Engineer: The target is the bacterial transcriptional regulator MraZ: MFRGRFFHVMDDKGRITIPPRYREILQERTDRHLIVTNLDGYLIAFPQSEWEVIEQRLSQLSFLRKDFRAFQRLFVSGASECPLDRQGRILLPPSLREYAKLDKDVVLAGAVRCFEIWDRQLWDQEMTRIEAMDSDEVRKELGI

The starting antibody Fv is: VH: QVQLQESGPGLVKPSETLSLTCTVSGFSMSMYYLHWVRQAPGKGLEWLGVIDSDGWESYNTPFTSRLTISVDTSKNQFSLKLSSVTAADTAVYYCARSRSGPLDHWGQGTLVTVSS VL: EIVLTQSPDFQSVTPKEKVTITCRASQSVGGYLHWYQQKPDQSPKLLIKHGFIRESGIPSRFSGSGSGTDFTLTINSLEAEDAATYYCQQSYRAPWTFGQGTKLEIK

Predicted structure:
Amino acid sequence: MFRGRFFHVMDDKGRITIPPRYREILQERTDRHLIVTNLDGYLIAFPQSEWEVIEQRLSQLSFLRKDFRAFQRLFVSGASECPLDRQGRILLPPSLREYAKLDKDVVLAGAVRCFEIWDRQLWDQEMTRIEAMDSDEVRKELGI
Amino acid sequence: QVQLQESGPGLVKPSETLSLTCTVSGFSMSMYYLHWVRQAPGKGLEWLGVIDSDGWESYNTPFTSRLTISVDTSKNQFSLKLSSVTAADTAVYYCARSRSGPLDHWGQGTLVTVSS
Amino acid sequence: EIVLTQSPDFQSVTPKEKVTITCRASQSVGGYLHWYQQKPDQSPKLLIKHGFIRESGIPSRFSGSGSGTDFTLTINSLEAEDAATYYCQQSYRAPWTFGQGTKLEIK
């Protein structure tokens, strides 16, 4: 399971280091291959095994619904294969960096089956927004 | 065309080292995990271990003291060495690859017999 | 170590009938379970990955279901060429393990 927040610097070529804990999970499942896509102003990285399940489910959505087509246009067309290199880094395509407005400082945030990649300033803004939100219904559902 | 091919001696004497090589083509070794699996005559499949192109390796528990897997990316090869063999190590040995978990391509297998 | 137990060990089956093979894991493997077919004197062949996804080129009569600890391989309308041994395998955590196998024969 992908957990925790990791603060990194993206290099001038668009490479980011994958945390050692995330690399261990990928190795245990023999998933050297990440699929990175865009959603809601940030990036999401999936192990290929998780992505294959998502793709199968997406292939079953009705083409008659405009909302499903719009989502596929964003989520599937934005997906890129980002293999780990020997140093445990991935290269983010320029289009994904532009979508998420990545500069130098990035945050990798675990999301259980995947992890998110955020611009640091946008991450800090999102944390401020979330802390101001009412979470009572979610807390009751989880018993917290 | 993805291909994996095992090679090595078909007969090994007890107490000696079994040595096999898998030659691969049609894919980049840097994108895959490379596995050895064996099958004793009339028996099921037994996973032996795995290596990646960076030399990270993991072995099945009974083999941790006897088994070495190595990779030579310049030759498109990875290898198995199993020391101190006995008749119980007689099996068909397969090499196979994975990327996202499943072993999606296998070699044809090579029978290795351990006999005096 | 995660133990995979298949059922049945052996089954003799009439052509065109439905066959169900089960695989039970000793602990949850999520969706990281795969099915292989091995015909006599051949290498194993990947059939189903991640519990339910057919590998390219596999006939639609093969299907998989399940998650966690209980998985099923189904062959709808068995054909003579399906006589083989079937194995489940988990990739959730090393060491990777296989089920003991299920041998199908044609009556």

Analyst: All structures and effects on binding here are a model's predictions, plausible guesses rather than measurements.

Engineer: Numbering each chain sequentially, with H: for heavy, L: for light and no prefix for the target, what does H:Y33→D + H:R99→L do?

Analyst: H:Y33 in CDR-H1 rests against loop residues T30, D31 and R32, while H:R99 in CDR-H3 lies against the target's H33 and Q48. Predicted binding is reduced. The mutant has no reliable pose, and the two effects cannot be separated, so the start remains the baseline.

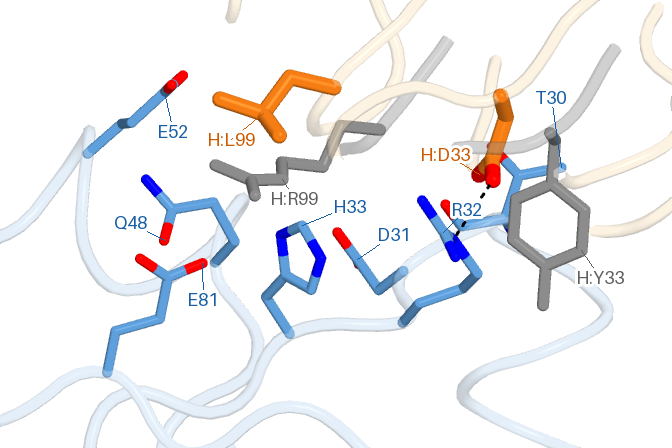
H:Y33→D + H:R99→L near target T30, R32, H33 and Q48, with old side chains gray, new ones orange and target residues blue. Only one of the repeated predictions is pictured each time, with dashes for its possible hydrogen bonds; the text counts only contacts that most of the models share.

Engineer: What about L:I53→N?

Analyst: This CDR-L2 isoleucine covers V53 and Q56 on a target helix. The mutant is less likely to bind, by the model. Its placement is uncertain, but a polar amide probably makes a poor partner for valine.

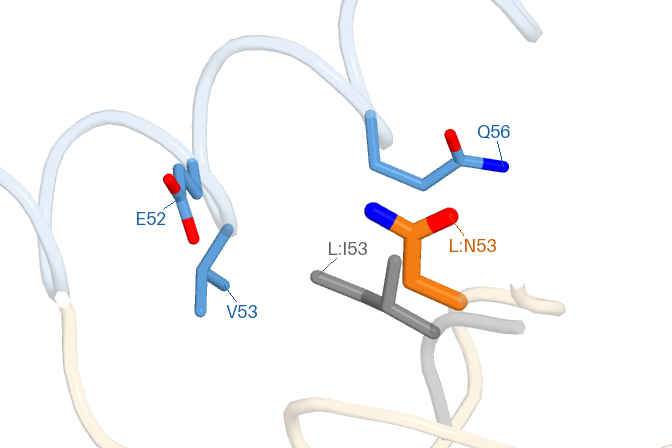
L:I53→N beside V53 and Q56.

Engineer: And H:Y33→S?

Analyst: That removes the ring lying against T30, D31 and R32. Predicted binding is essentially unchanged, and the baseline keeps tyrosine. Serine only grazes T30, suggesting that the ring's packing is dispensable here.

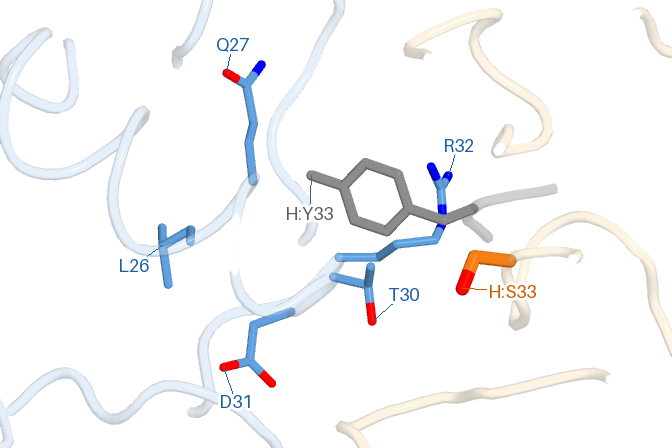
H:Y33→S beside T30, D31 and R32.

Engineer: How does H:S100→I fare?

Analyst: H:S100 in CDR-H3 nestles against Q48 and S49 and hydrogen-bonds to E52. Predicted affinity decreases. No dependable pose emerges, though isoleucine lacks the hydroxyl and may crowd the helix.

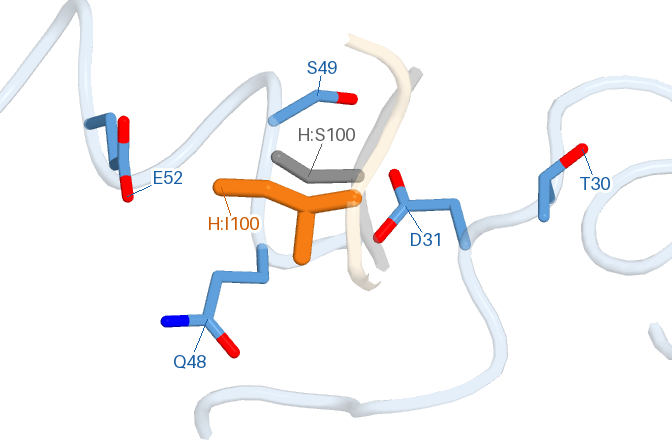
H:S100→I near Q48, S49 and E52.

Engineer: What happens with L:S91→D?

Analyst: This CDR-L3 serine just brushes E28 and R29. The replacement reduces predicted binding. The new contacts are unclear; perhaps a carboxylate is costly to shield from water so near the acidic E28.

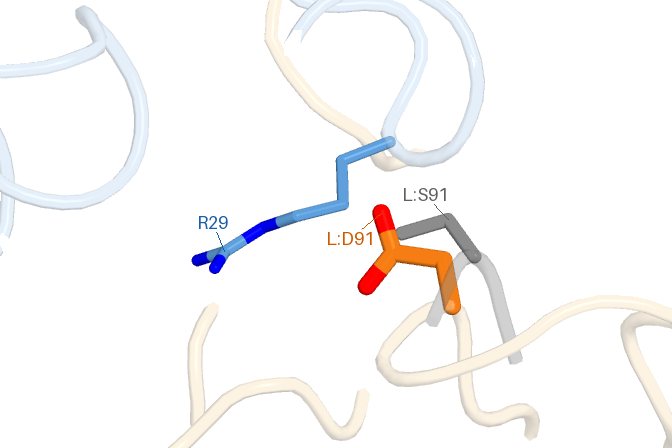
L:S91→D next to R29.

Engineer: And L:W96→F, in the same loop?

Analyst: The tryptophan sits against T30. Predicted binding is improved, and this mutant becomes the baseline. Phenylalanine touches both R29 and T30, the L:Y92 backbone gains a hydrogen bond to R29, and L:A94 bonds backbone to backbone with E28. The smaller ring probably lets CDR-L3 settle closer.

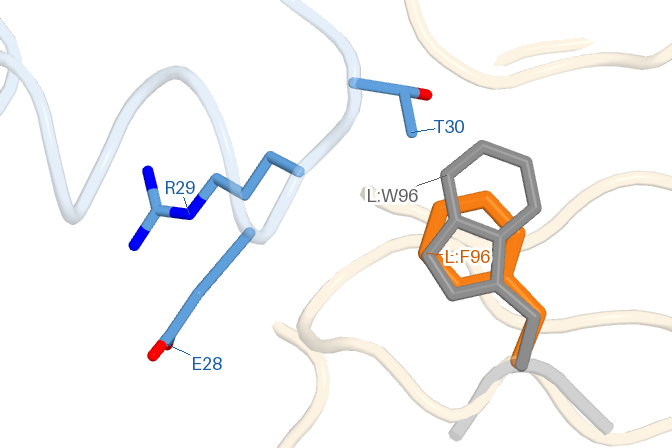
L:W96→F with E28, R29 and T30.

Engineer: What does L:I53→P + L:S91→R do?

Analyst: In the new baseline, L:I53 covers V53 and Q56, and L:S91 skims R29. Predicted affinity decreases sharply, with no trustworthy pose. Proline could distort CDR-L2, and arginine could crowd or repel R29, but neither replacement is isolated.

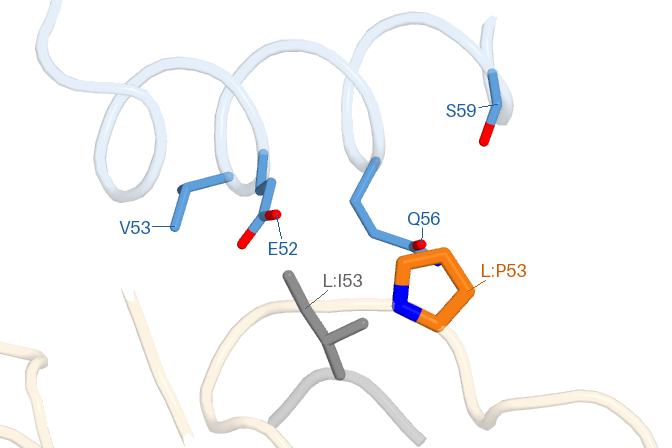
L:I53→P near V53 and Q56, with the mutant laid onto the baseline's pose.

Engineer: How about H:S100→F?

Analyst: The serine still contacts Q48, S49 and E52. By the model, this mutant is far less likely to bind. It cannot be placed reliably; presumably the ring is too large for the space serine occupies.

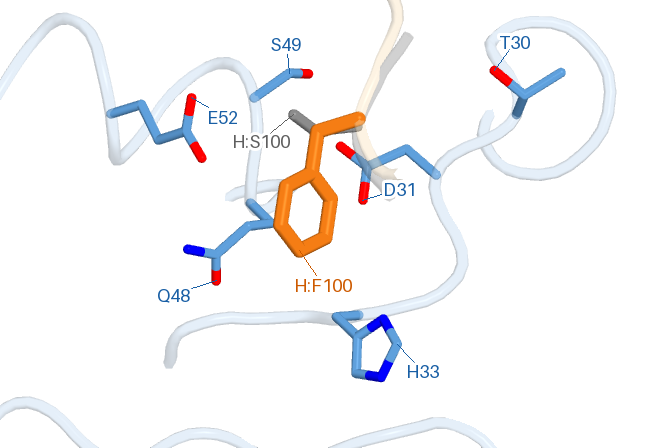
H:S100→F among T30, Q48, S49 and E52.

Engineer: And H:Y33→K?

Analyst: The tyrosine now rests on T30 and R32 and hydrogen-bonds to the R32 backbone. Predicted binding is reduced. Lysine hydrogen-bonds to T30 and forms a salt bridge with D31, but the pose shifts. H:S100 gains packing with E52 and L:R93 pairs with E28, while packing is lost between H:D54 and R86, H:W56 and Q27, and H:R99 and the target's H33. The new contacts apparently do not repay those losses.

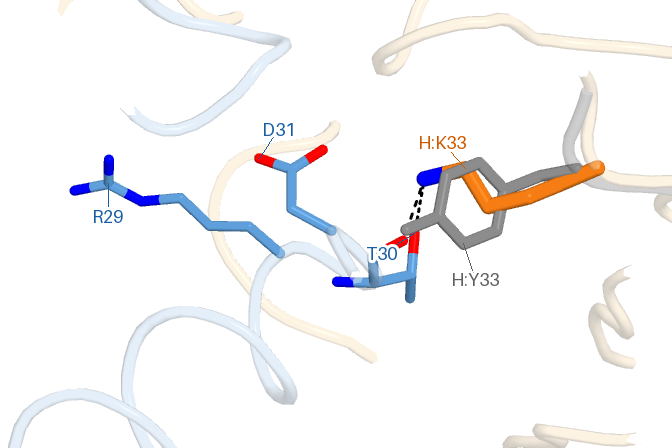
H:Y33→K near R29, T30 and D31, with the old binder laid onto the new pose.

Engineer: What comes of H:S53→F?

Analyst: This CDR-H2 serine makes only glancing contact with R32. Predicted affinity stays about level, so the baseline stands. Phenylalanine finds no lasting partner, which may explain the indifference, although L:H50 gains packing with E52 and L:R93 a salt bridge with E28.

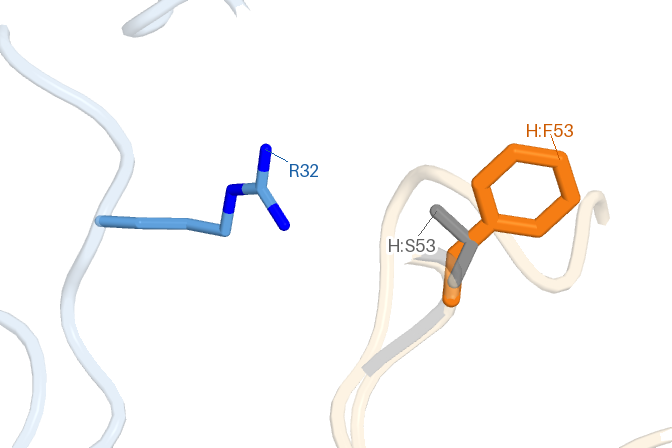
H:S53→F beside R32.

Engineer: What about H:Y33→D alone?

Analyst: Again this replaces the ring against T30 and R32, along with its bond to the R32 backbone. Predicted binding is greatly reduced. Aspartate touches T30 and forms a salt bridge with R32, while H:D54 loses its own. With H:D52 and H:D54 already nearby, another acid may concentrate too much negative charge around one arginine. Since serine is tolerated in the starting design, added charge seems a likelier problem at this position than the missing ring.

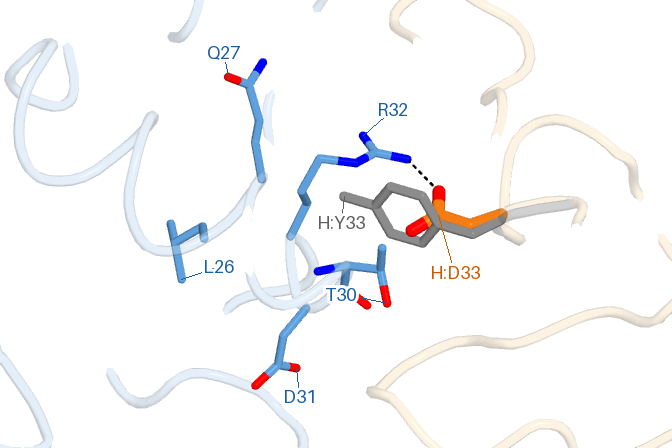
H:Y33→D with T30, D31 and R32.

Engineer: How does H:S100→N + L:F96→V turn out?

Analyst: H:S100 meets Q48, S49 and E52, and L:F96 lies against R29 and T30. The model makes binding much less likely and offers no clear pose. Asparagine may be too large and valine too short, but their shares of the loss are unknown.

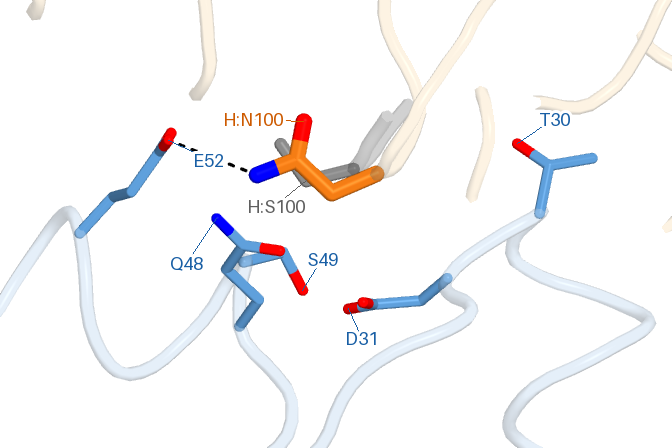
H:S100→N near Q48, S49 and E52.

Engineer: And H:S100→T?

Analyst: This adds a methyl group to the serine that touches Q48 and S49 and bonds to E52. Predicted affinity decreases. Threonine keeps those contacts and also reaches D31, yet R29 loses its hydrogen bond to the L:Y92 backbone and its packing with L:F96. Even this little extra bulk seems to disturb how the light chain sits.

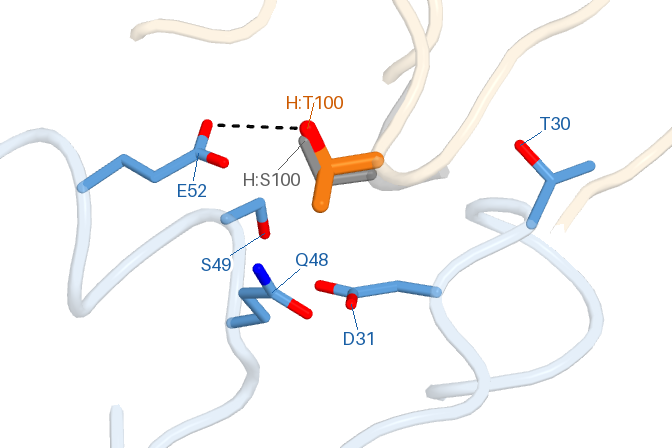
H:S100→T among D31, Q48, S49 and E52.

Engineer: What does H:S100→D give?

Analyst: Here a carboxylate replaces the hydroxyl that bonds to E52. There is a large decrease in predicted affinity. The pose is unresolved, but repulsion from E52, and perhaps D31, plausibly adds to the cost of a bigger side chain.

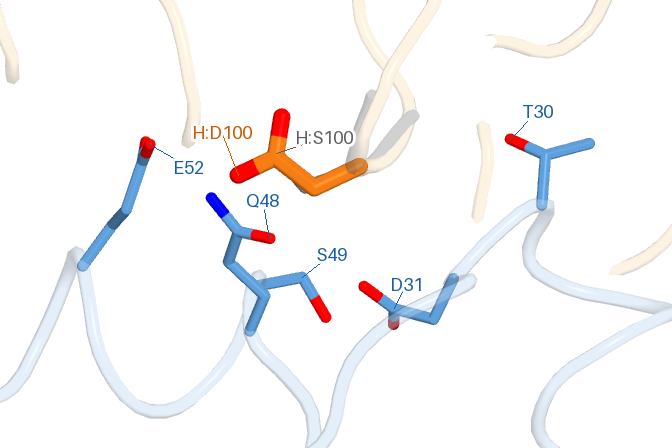
H:S100→D near D31, Q48 and E52.

Engineer: What about its neighbor, H:R99→T?

Analyst: The arginine lies against the target's H33 and Q48, hydrogen-bonds to Q48 and forms a salt bridge with E81. The mutant is more likely to bind, by the model, and becomes the baseline. Threonine keeps a hydrogen bond to Q48, and backbone-to-backbone bonds appear from H:T99 to R32 and from H:S100 to T30. R32 also gains packing from H:D52 and a hydrogen bond from H:S53. The shorter side chain probably lets CDR-H3 close on the target loop, outweighing the lost salt bridge.

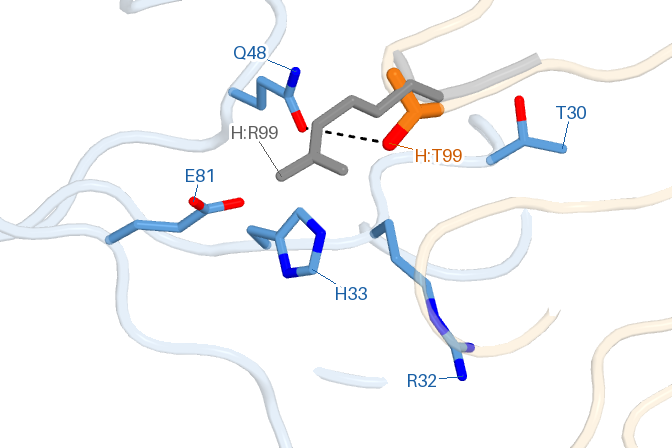
H:R99→T with target T30, R32, H33, Q48 and E81.

Engineer: And H:S28→D + H:D52→G?

Analyst: H:S28 in CDR-H1 has no stable target contact, while H:D52 in CDR-H2 presses against R32 and forms a salt bridge with it. Predicted affinity increases, so both replacements are kept. Neither new residue touches the target consistently. H:D54 trades its salt bridge with R32 for a hydrogen bond to Q27, H:M31 reaches P83, and the H:S53 backbone bonds to R86. Glycine may let CDR-H2 rearrange, but neither replacement can be credited alone.

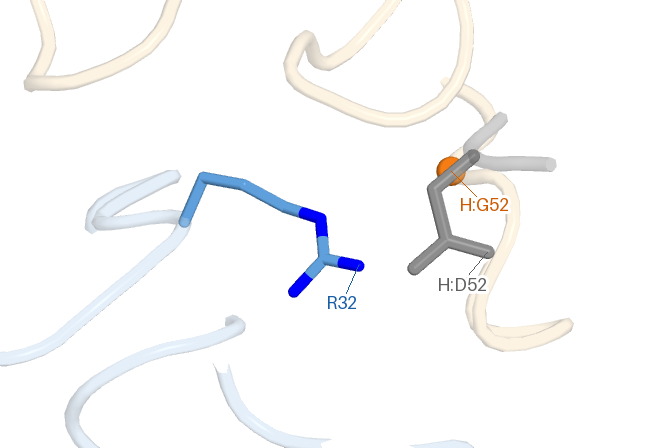
H:D52→G beside R32.

Engineer: Which design ranks highest overall?

Analyst: The one carrying H:S28→D + H:D52→G + H:R99→T + L:W96→F. Its predicted binding is greatly improved over the start, and its interface is modelled with confidence. Its sequence is: VH: QVQLQESGPGLVKPSETLSLTCTVSGFDMSMYYLHWVRQAPGKGLEWLGVIGSDGWESYNTPFTSRLTISVDTSKNQFSLKLSSVTAADTAVYYCARSTSGPLDHWGQGTLVTVSS VL: EIVLTQSPDFQSVTPKEKVTITCRASQSVGGYLHWYQQKPDQSPKLLIKHGFIRESGIPSRFSGSGSGTDFTLTINSLEAEDAATYYCQQSYRAPFTFGQGTKLEIK

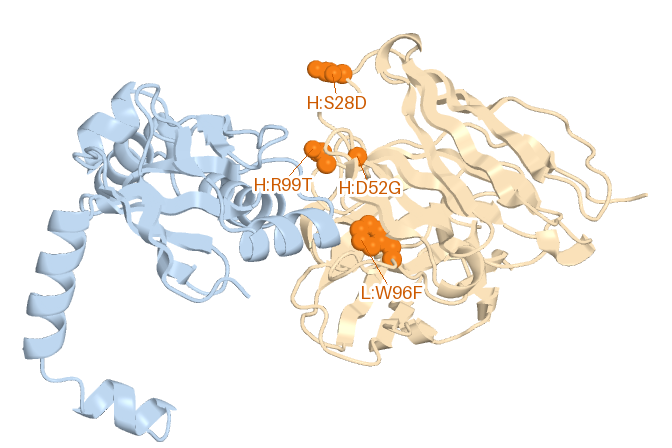
The final complex, with MraZ pale blue, the binder pale orange and side chains that differ from the start as orange spheres.

Engineer: So what does this target want from a binder?

Analyst: The predictions favor a close fit along E28 to R32, held by backbone hydrogen bonds from H:T99, H:S100 and L:A94. That fit goes with threonine rather than arginine at H:99, and phenylalanine rather than tryptophan at L:96. H:100 favors a small hydroxyl-bearing side chain facing E52, with serine ahead of every alternative tried. Along that helix, L:F52 and L:I53 offer hydrophobic cover for V53 and Q56, while L:Y32, L:K49 and L:H50 supply polar partners for E50 or E52.

The predictions argue against bulk or negative charge at H:100, lysine or aspartate at H:33, aspartate at L:91 and asparagine at L:53. Overall, they appear to reward side chains that let the loops sit close more than side chains that add a salt bridge.